# Shaping a nanobody against a glutaredoxin domain

The target is a glutaredoxin domain-containing protein from Caryophyllales: MDTLRPLVDEKPVVIFSRNNSDPVSHSMKQLFTSYGANPVVYELNQLPNRQEVENALDQVAVQTPSVPAIFIGGNFIGGANDVIGLQVRGELVQKLIDARAIWFWNRNQ

The starting binder is a 120-residue nanobody: QVQLVESGGGVVQPGRSLRLSCAASGFISNTGDMGWYRQAPGKQRELVASILLAANLTNYADSVKGRFTISRDNSKNTMYLQMNSLKPEDTAVYYCAKAVYESGEKVEYWGQGTQVTVSS

The predicted pose of the binder on its target:
């Protein structure tokens, strides 16, 4: 996590992708954008410390592929299926609000 | 930069209807939440209705539930407020608004407002 911390804490939604051609990572970026978030995408093939980052991602990814790896509010969510799971359960909006990734009217404004 | 422009206000008799429109420029008009607010003379601005289309969520002030309907048209970058059964207490300047987080800070975008007057 020391390697990941500066990256995942910088923005409310962080996506690690293999490269800019990955269709799953692109779909995740579009999903978060539709909710009003502005995700940052780190392309592993362009990071100077790629191997360190990949190793750190492998340590947090128990059951999902190492990429796309998605963090919300500095917390590891998982891959695309995990995000879709949050969406289906109606949990994604609140996680995005709590991370200050989006704003939406609620009682805690 | 994002611009929000309201239209559709006017003077109507009680019990009548108006439809307000909010046209947005830029990419954010079809993403995230947007809302309608109103401010009557001498009162604080209040939320009337909001919509987060991606999550299929709407919210209404109690004073307008059942009378007002918020909607968005994906194809036109436009948000609407259908106001039925208008009452004199609905008289206000109506604003469309959107708030986002930029660099950790909440940033609000507001239109210039459109006047709605309900009177005999």
């Amino acid at each position: 996590m020391d390697t990941l911390r500066p990256l995942v804490d910088e923005k409310p939604v962080v996506i690690f992708s293999r490269n800019n051609s990955d269709p799953v990572s692109h779909s995740m970026k579009q999903l978060f954008t539709s909710y009003g978030a502005n995700p940052v995408v780190y392309e592993l093939n362009q990071l100077p410390n790629r191997q360190e980052v990949e190793n750190a991602l492998d340590q947090v990814a128990v059951q999902t592929p190492s990429v796309p790896a998605i963090f919300i509010g500095g917390n590891f969510i998982g891959g695309a299926n995990d995000v879709i799971g949050l969406q289906v359960r109606g949990e994604l909006v609140q996680k995005l609000i709590d991370a200050r990734a989006i704003w939406f009217w609620n009682r805690n404004q | 930069q994002v611009q929000l422009v309201e239209s559709g206000g006017g003077v109507v008799q009680p019990g009548r209807s108006l439809r307000l429109s909010c046209a947005a420029s830029g990419f954010i008009s079809n993403t995230g939440d947007m809302g309608w607010y109103r401010q009557a003379p001498g009162k604080q601005r209040e939320l009337v209705a909001s919509i987060l289309l991606a999550a299929n969520l709407t919210n209404y002030a109690d004073s307008v539930k059942g009378r007002f309907t918020i909607s968005r048209d994906n194809s036109k970058n436009t948000m609407y407020l259908q106001m039925n059964s208008l009452k004199p207490e609905d008289t206000a300047v109506y604003y469309c608004a959107k708030a986002v987080y930029e660099s950790g800070e909440k940033v609000e975008y507001w239109g210039q407002g459109t006047q709605v007057t309900v009177s005999s």

The site combines the target's helical residues Thr33, Ser34, Tyr35 and Val93 with an aromatic loop carrying Trp103, Phe104 and Trp105. At the start, the binder's CDR1 meets target Ser34, CDR2 covers target Tyr35, Val93 and Phe104, and CDR3 leans on target Trp103. Numbering runs sequentially along each chain and follows no antibody scheme.

Every structure and every change in binding here is predicted, and none is measured. Each round makes its swaps in the best design so far, the incumbent, and is judged against it.

## Round 1: Leu52Thr and Asn59Arg

True or false: Leu52Thr and Asn59Arg, both in CDR2, would cost the binder some predicted binding.

Result: True, a great deal is lost. Binder Leu52 rests against target Tyr35, Val93 and Phe104, while Asn59 grazes target Trp105. The variant cannot be placed reliably. A shorter, more polar threonine may cover that greasy patch poorly, but the arginine could also be responsible.

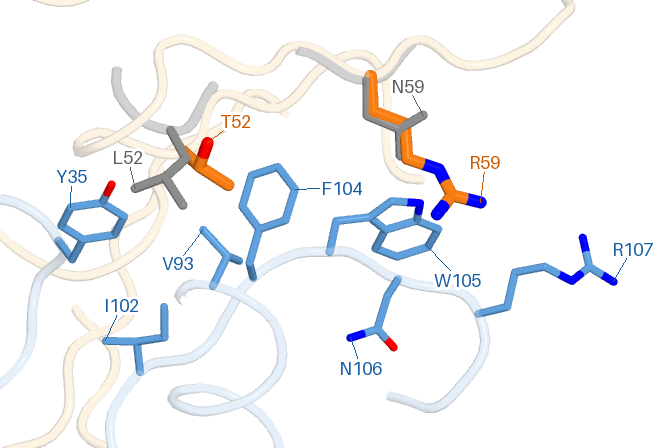
Leu52Thr and Asn59Arg laid onto the earlier pose, with old side chains gray, new ones orange, and target residues including Tyr35, Val93, Phe104 and Trp105 blue. Throughout, dashed lines are the polar contacts of just the one model drawn; only those that persist from model to model count as bonds in the text.

## Round 2: Ser50Trp and Ala99Val

Do Ser50Trp in CDR2 and Ala99Val in CDR3 weaken the modelled interaction?

Result: Yes, they weaken it. Binder Ser50 touches target Trp105, and the tryptophan reaches Trp103 and Phe104 as well. Valine keeps alanine's contact with target Trp103. Elsewhere, binder Asp33 loses target Phe104 and binder Leu57 loses target Val93, so the added bulk may push neighbours out of place.

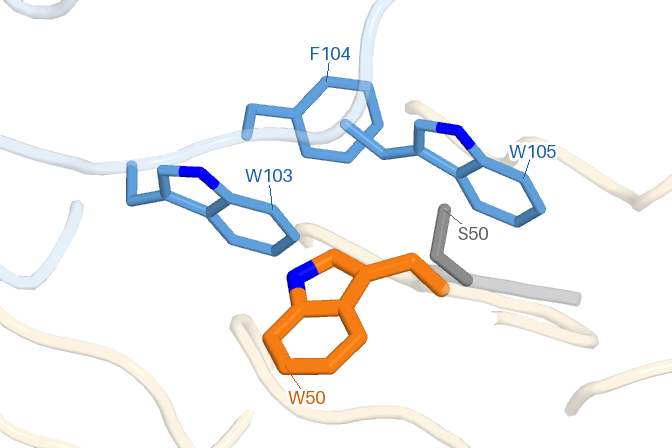
Ser50Trp beside target Trp103, Phe104 and Trp105.

## Round 3: Tyr101Val

Is the CDR3 variant Tyr101Val predicted to bind worse than the incumbent?

Result: Yes, far worse. Binder Tyr101 lies against target Arg100, Ile102 and Trp103, and with valine no dependable arrangement emerges. The short branched side chain probably cannot span what the ring covers.

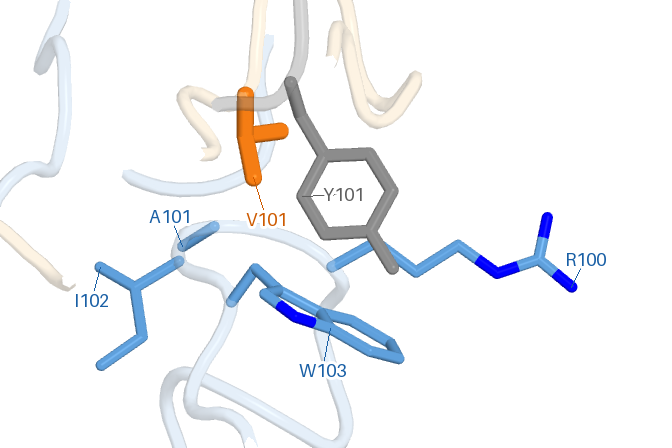
Tyr101Val with target Arg100, Ala101, Ile102 and Trp103.

## Round 4: Gly32Phe

True or false: Gly32Phe in CDR1 would reduce computed binding.

Result: True, binding is lost. Binder Gly32 shares a backbone hydrogen bond with target Ser34, whereas phenylalanine finds no lasting partner. Binder Asp33, Ala54 and Gly104 also lose contacts, although Asn59 gains a hydrogen bond to the backbone of target Trp105. A side chain here may prevent the backbones from meeting.

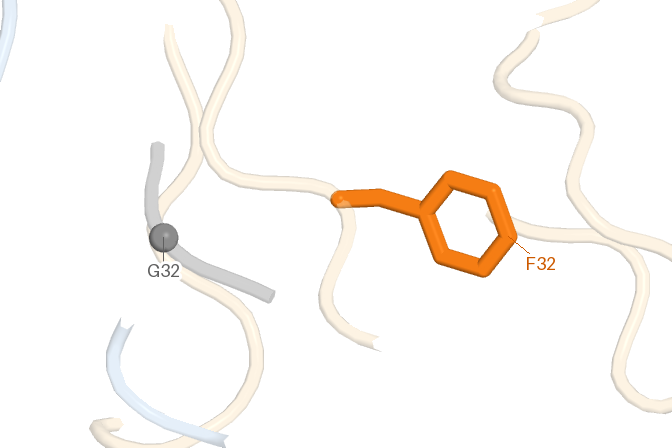
Gly32Phe with the old binder laid onto the new pose and no target residue near enough to draw.

## Round 5: Asp33Phe and Ser50Tyr

Do Asp33Phe in CDR1 and Ser50Tyr in CDR2 loosen the predicted complex?

Result: Yes, severely. Binder Asp33 touches target Trp103 and Phe104, and Ser50 touches target Trp105. Rings often pack well against rings, yet this variant has no trustworthy placement. Crowding is plausible, from either swap or both.

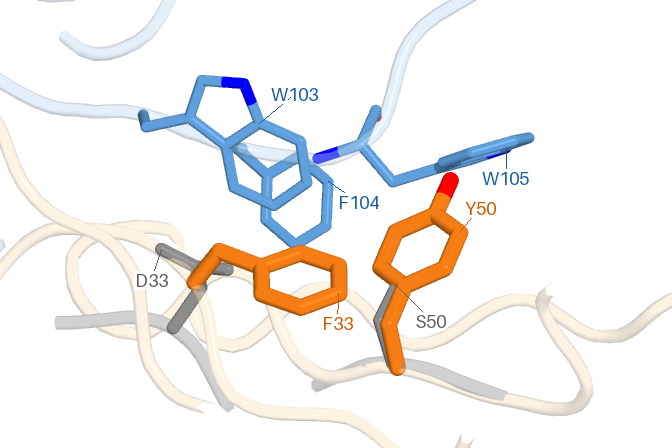
Asp33Phe and Ser50Tyr laid onto the earlier pose, by target Trp103, Phe104 and Trp105.

## Round 6: Gly32Gln

Is Gly32Gln expected to bind worse than the incumbent?

Result: Yes, much worse. The position that bonds to target Ser34 now carries a flexible, polar side chain, and the docking becomes uncertain. Since aromatic and polar replacements both suffer, glycine's tiny size or backbone freedom is probably what matters.

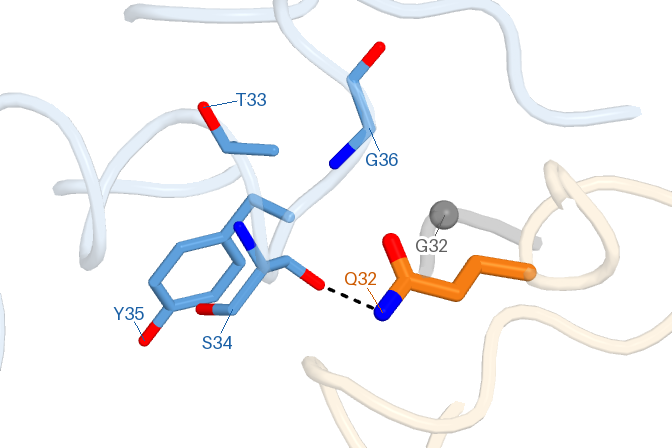
Gly32Gln near target Thr33, Ser34, Tyr35 and Gly36.

## Round 7: Ala99Gly and Val100Gly

True or false: Ala99Gly and Val100Gly in CDR3 would sacrifice some predicted binding.

Result: False; the design gains binding. Binder Ala99 touches target Trp103, while Val100 has no steady partner. Both glycines merely brush target Arg107, with Gly100 also skimming target Gly36, but the pose shifts. Binder Asp33 gains a salt bridge to target Arg107, and Ser50 reaches target Phe104. Binder Tyr101 leaves target Arg100, Ile102 and Trp103 for Asn38.

A slimmer, more flexible loop may let the binder settle differently, though neither swap can take sole credit. Both carry forward in the new incumbent.

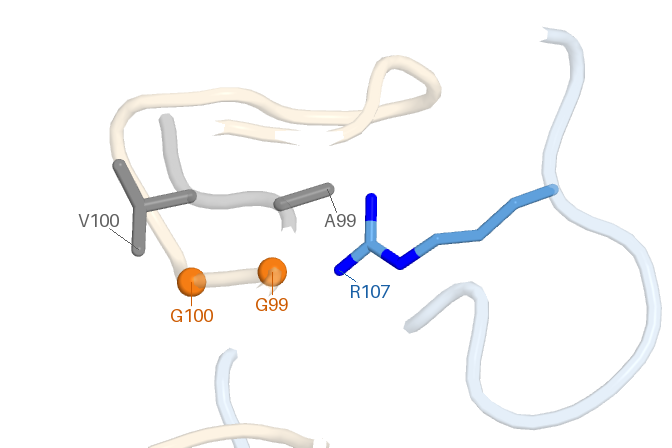
Ala99Gly and Val100Gly near target Arg107, with the old binder laid onto the new pose.

## Round 8: Asp33Trp

Does Asp33Trp weaken the computed interaction?

Result: Yes, greatly. Binder Asp33 now touches target Phe104 and pairs with target Arg107. Tryptophan removes the charge and adds a large ring, leaving no credible binding geometry. It may simply be too big, although this swap cannot separate size from charge.

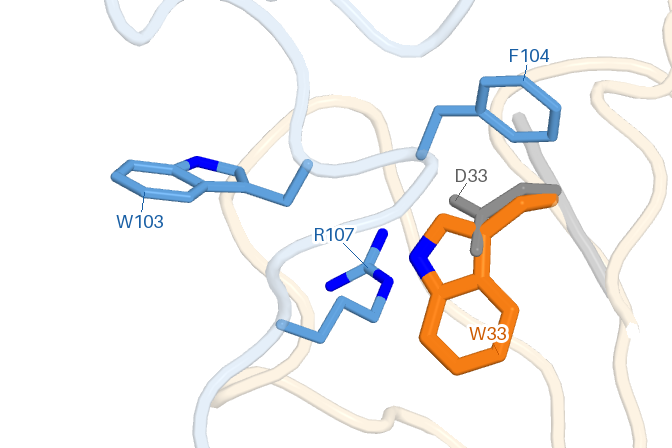
Asp33Trp laid onto the earlier pose, among target Trp103, Phe104 and Arg107.

## Round 9: Ser50Phe

Is Ser50Phe a poorer predicted binder than the incumbent?

Result: Yes, far poorer. Binder Ser50 nestles against target Phe104 and Trp105 and hydrogen-bonds to the Phe104 backbone. With phenylalanine, the complex is unresolved. Every variant with a ring here has lost ground, which suggests that space is tight.

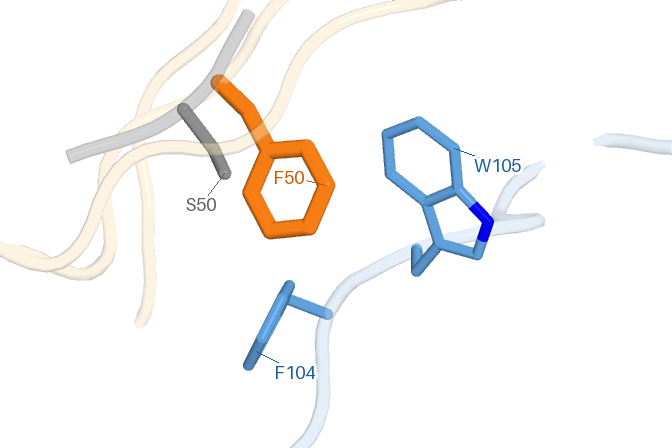
Ser50Phe next to target Phe104 and Trp105.

## Round 10: Gly32Ile and Ile51Phe

True or false: Gly32Ile in CDR1 with Ile51Phe in CDR2 would lower modelled binding.

Result: True, and steeply. Binder Gly32 still bonds to target Ser34, while Ile51 only skims target Phe104. The variant finds no reliable seat. Losing the glycine is the likelier cause, given rounds 4 and 6, but the larger residue at 51 may contribute.

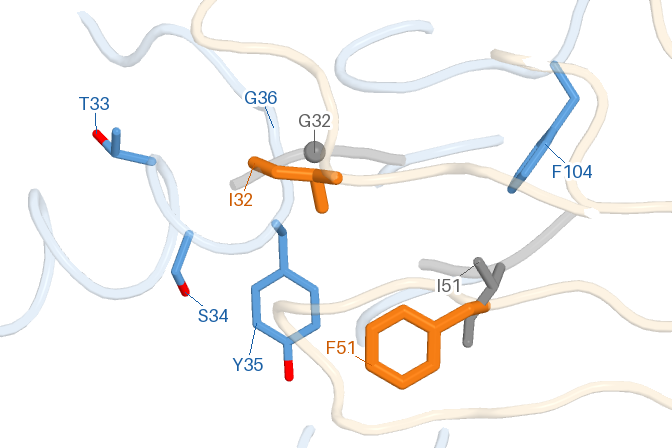
Gly32Ile and Ile51Phe with target Thr33 through Gly36 and Phe104.

## Round 11: Ile51Asp and Tyr101Pro

Do Ile51Asp and Tyr101Pro weaken the predicted interaction?

Result: Yes, by a wide margin. Binder Ile51 hardly meets target Phe104, but Tyr101 now covers target Thr33, Gly36, Ala37 and Asn38. The variant's placement is too doubtful to read. Proline removes the aromatic ring and restricts CDR3, while aspartate puts charge in a hydrophobic residue's place; either could hurt.

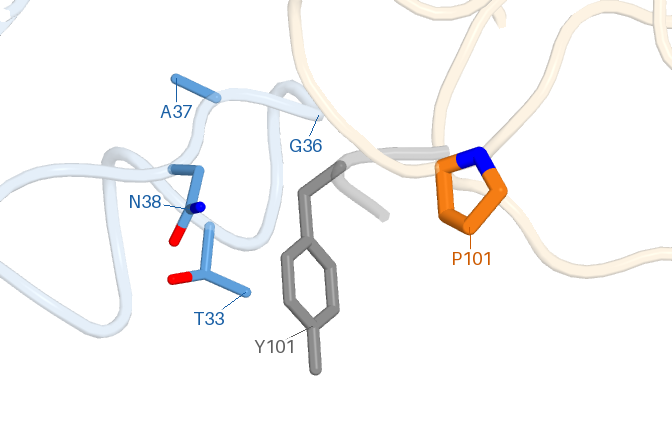
Tyr101Pro beside target Thr33, Gly36, Ala37 and Asn38.

## Round 12: Gly99Leu

Is Gly99Leu computed to bind worse than the incumbent?

Result: Yes, far worse. Binder Gly99 makes only glancing contact with target Arg107, yet leucine leaves no convincing complex. So little contact cannot explain the loss. Glycine may supply room or flexibility that the shifted pose needs.

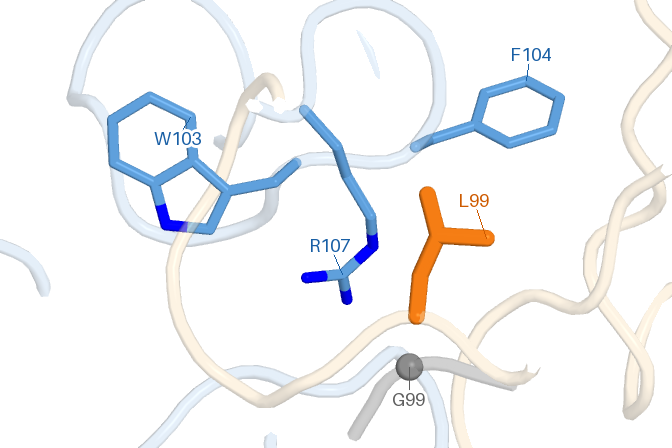
Gly99Leu laid onto the earlier pose, near target Trp103, Phe104 and Arg107.

## Round 13: Ser103Gly

True or false: Ser103Gly in CDR3 would cost some predicted binding.

Result: False; binding improves. Binder Ser103 just grazes target Arg107. Glycine instead uses its backbone to hydrogen-bond to target Trp103 and to the backbone of target Gly36. Binder Glu102 takes over from Tyr101 at target Asn38, and binder Val107 gains contact with target Arg107.

Glycine can adopt angles that are costly for serine, which may bring the loop's backbone within reach. This swap joins Gly99 and Gly100 in the new incumbent.

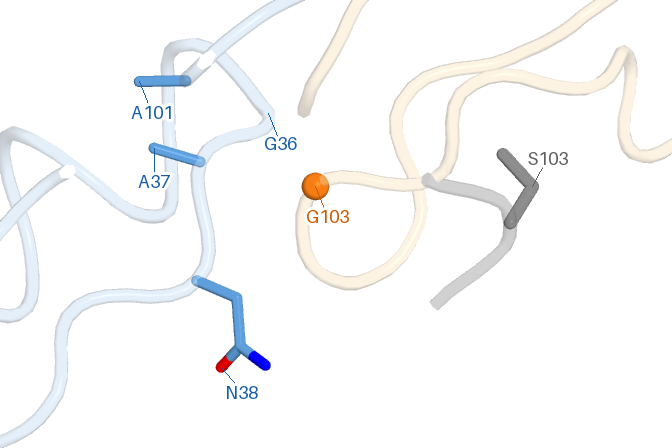
Ser103Gly near target Gly36, Ala37, Asn38 and Ala101, with the old binder laid onto the new pose.

## Round 14: Gly100Lys and Gly103Glu

Do Gly100Lys and Gly103Glu weaken the modelled interaction?

Result: Yes, sharply. Binder Lys100 keeps glycine's faint touch on target Arg107 but not on Gly36. Binder Glu103 loses the hydrogen bonds to target Gly36 and Trp103, and Val107 parts from target Arg107. The long, charged side chains may disrupt the loop's close fit, though their shares cannot be separated.

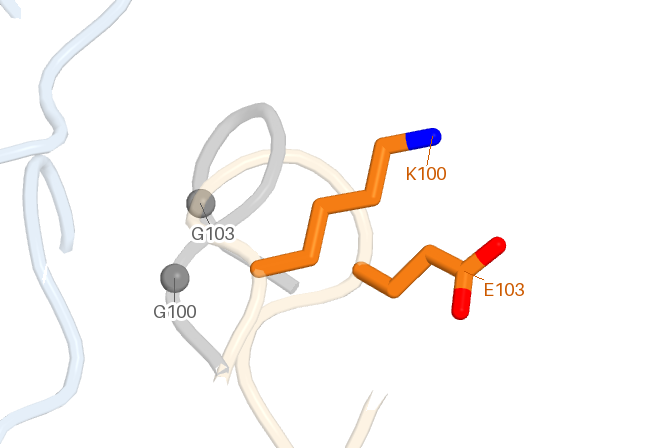
Gly103Glu and Gly100Lys with the old binder laid onto the new pose and no target residue within drawing range.

## Round 15: Asp33Ser and Lys106Arg

Is the variant with Asp33Ser in CDR1 and Lys106Arg in CDR3 predicted to bind worse than the incumbent?

Result: No, they are comparable. Binder Ser33 gives up the salt bridge but keeps target Phe104, and it touches target Trp103 and bonds to its backbone. Binder position 106 trades a backbone hydrogen bond to target Arg107 for a brush with Trp103.

Binder Tyr37 and Ala97 also engage that tryptophan, while Gly103 loses its hydrogen bonds and Glu102 leaves target Asn38. Gains seem to offset losses, so the salt bridge looks replaceable in this pairing. The incumbent stays.

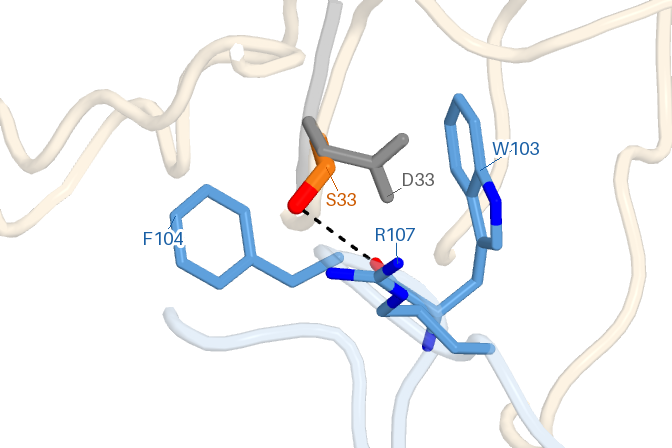
Asp33Ser with target Trp103, Phe104 and Arg107.

## Round 16: Ser50Gly

True or false: Ser50Gly would reduce computed binding.

Result: True, and the loss is large. Binder Ser50 sits against target Phe104 and Trp105, which glycine scarcely reaches. Removing the side chain probably leaves a gap. With rings also disfavoured, this position appears to call for something about serine's size.

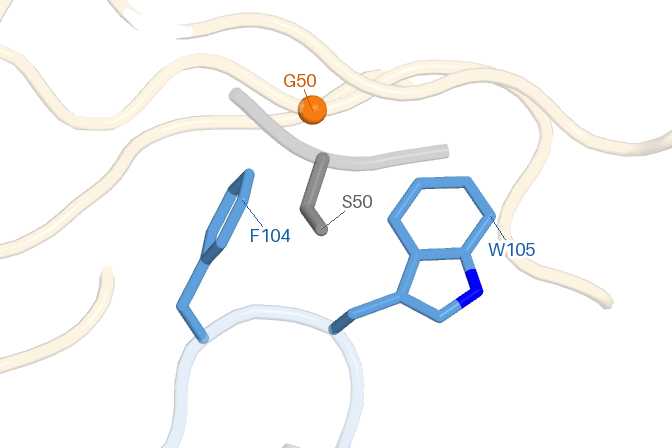
Ser50Gly beside target Phe104 and Trp105.

## Round 17: Gly99Leu and Glu102Pro

Do Gly99Leu and Glu102Pro in CDR3 loosen the predicted complex?

Result: Yes, drastically. Binder Gly99 skims target Arg107 and Glu102 rests on target Asn38, while the variant cannot be positioned with confidence. Leucine alone does great harm in round 12, so proline evidently fails to rescue it, and its own effect remains unknown.

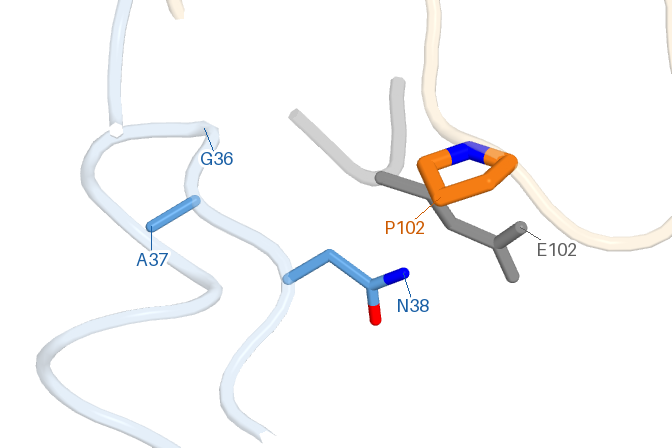
Glu102Pro laid onto the earlier pose, by target Gly36, Ala37 and Asn38.

## Round 18: Leu52Asp and Lys106Arg

Is the variant with Leu52Asp and Lys106Arg expected to bind worse than the incumbent?

Result: Yes, much worse. Binder Leu52 covers target Tyr35, Val93 and Phe104, and the Lys106 backbone bonds to target Arg107. No dependable complex emerges after the swaps. Arginine is tolerated in round 15's pairing, so suspicion falls on burying aspartate's charge in a hydrophobic patch, though that swap is never tested alone.

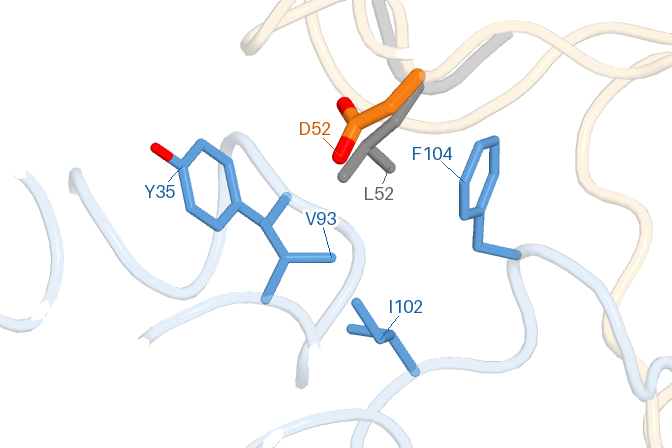
Leu52Asp laid onto the earlier pose, among target Tyr35, Val93, Ile102 and Phe104.

## What this target wants from a binder

The best design is the round 13 incumbent, carrying Ala99Gly, Val100Gly and Ser103Gly. It is predicted to bind far better than the start, with a confidently modelled interface.

Its sequence is: QVQLVESGGGVVQPGRSLRLSCAASGFISNTGDMGWYRQAPGKQRELVASILLAANLTNYADSVKGRFTISRDNSKNTMYLQMNSLKPEDTAVYYCAKGGYEGGEKVEYWGQGTQVTVSS

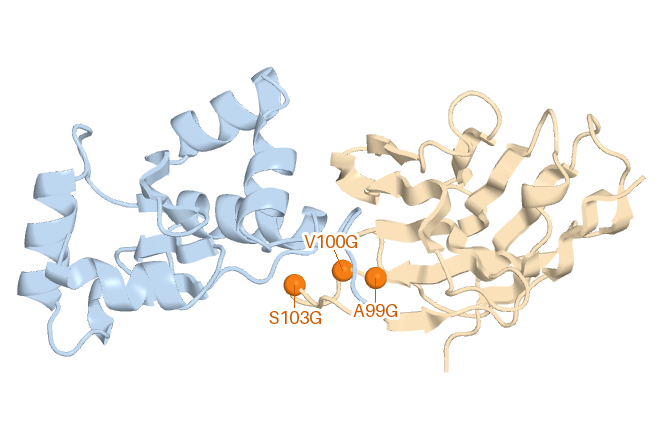
The whole final complex, with the target pale blue, the binder pale orange and side chains that differ from the start as orange spheres.

The predictions favor keeping hydrophobic cover over target Tyr35, Val93 and Phe104, supplied by binder Leu52, Ala54, Ala55 and Leu57. Nearby, they favor small binder residues: glycine at 32 for the backbone bond to target Ser34, serine at 50 against target Phe104 and Trp105, and a short polar residue at 33. Aspartate there pairs with target Arg107, while serine does comparably alongside Lys106Arg.

In CDR3, they favor glycines at 99, 100 and 103, apparently because these let the backbone do the work. Binder residues 103 to 106 make backbone hydrogen bonds to target Gly36, Trp103, Arg107 and Asn108. The framework adds Leu47 against target Trp105, and Tyr37, Arg45 and Trp110 at target Gln109, though none of these is varied.

The predictions argue against rings at binder positions 33 and 50, stripping 50 to glycine, replacing Gly32, and adding bulk at the CDR3 glycines. Polar residues at 52 and prolines in CDR3 also look unfavorable, although that evidence comes only from paired swaps.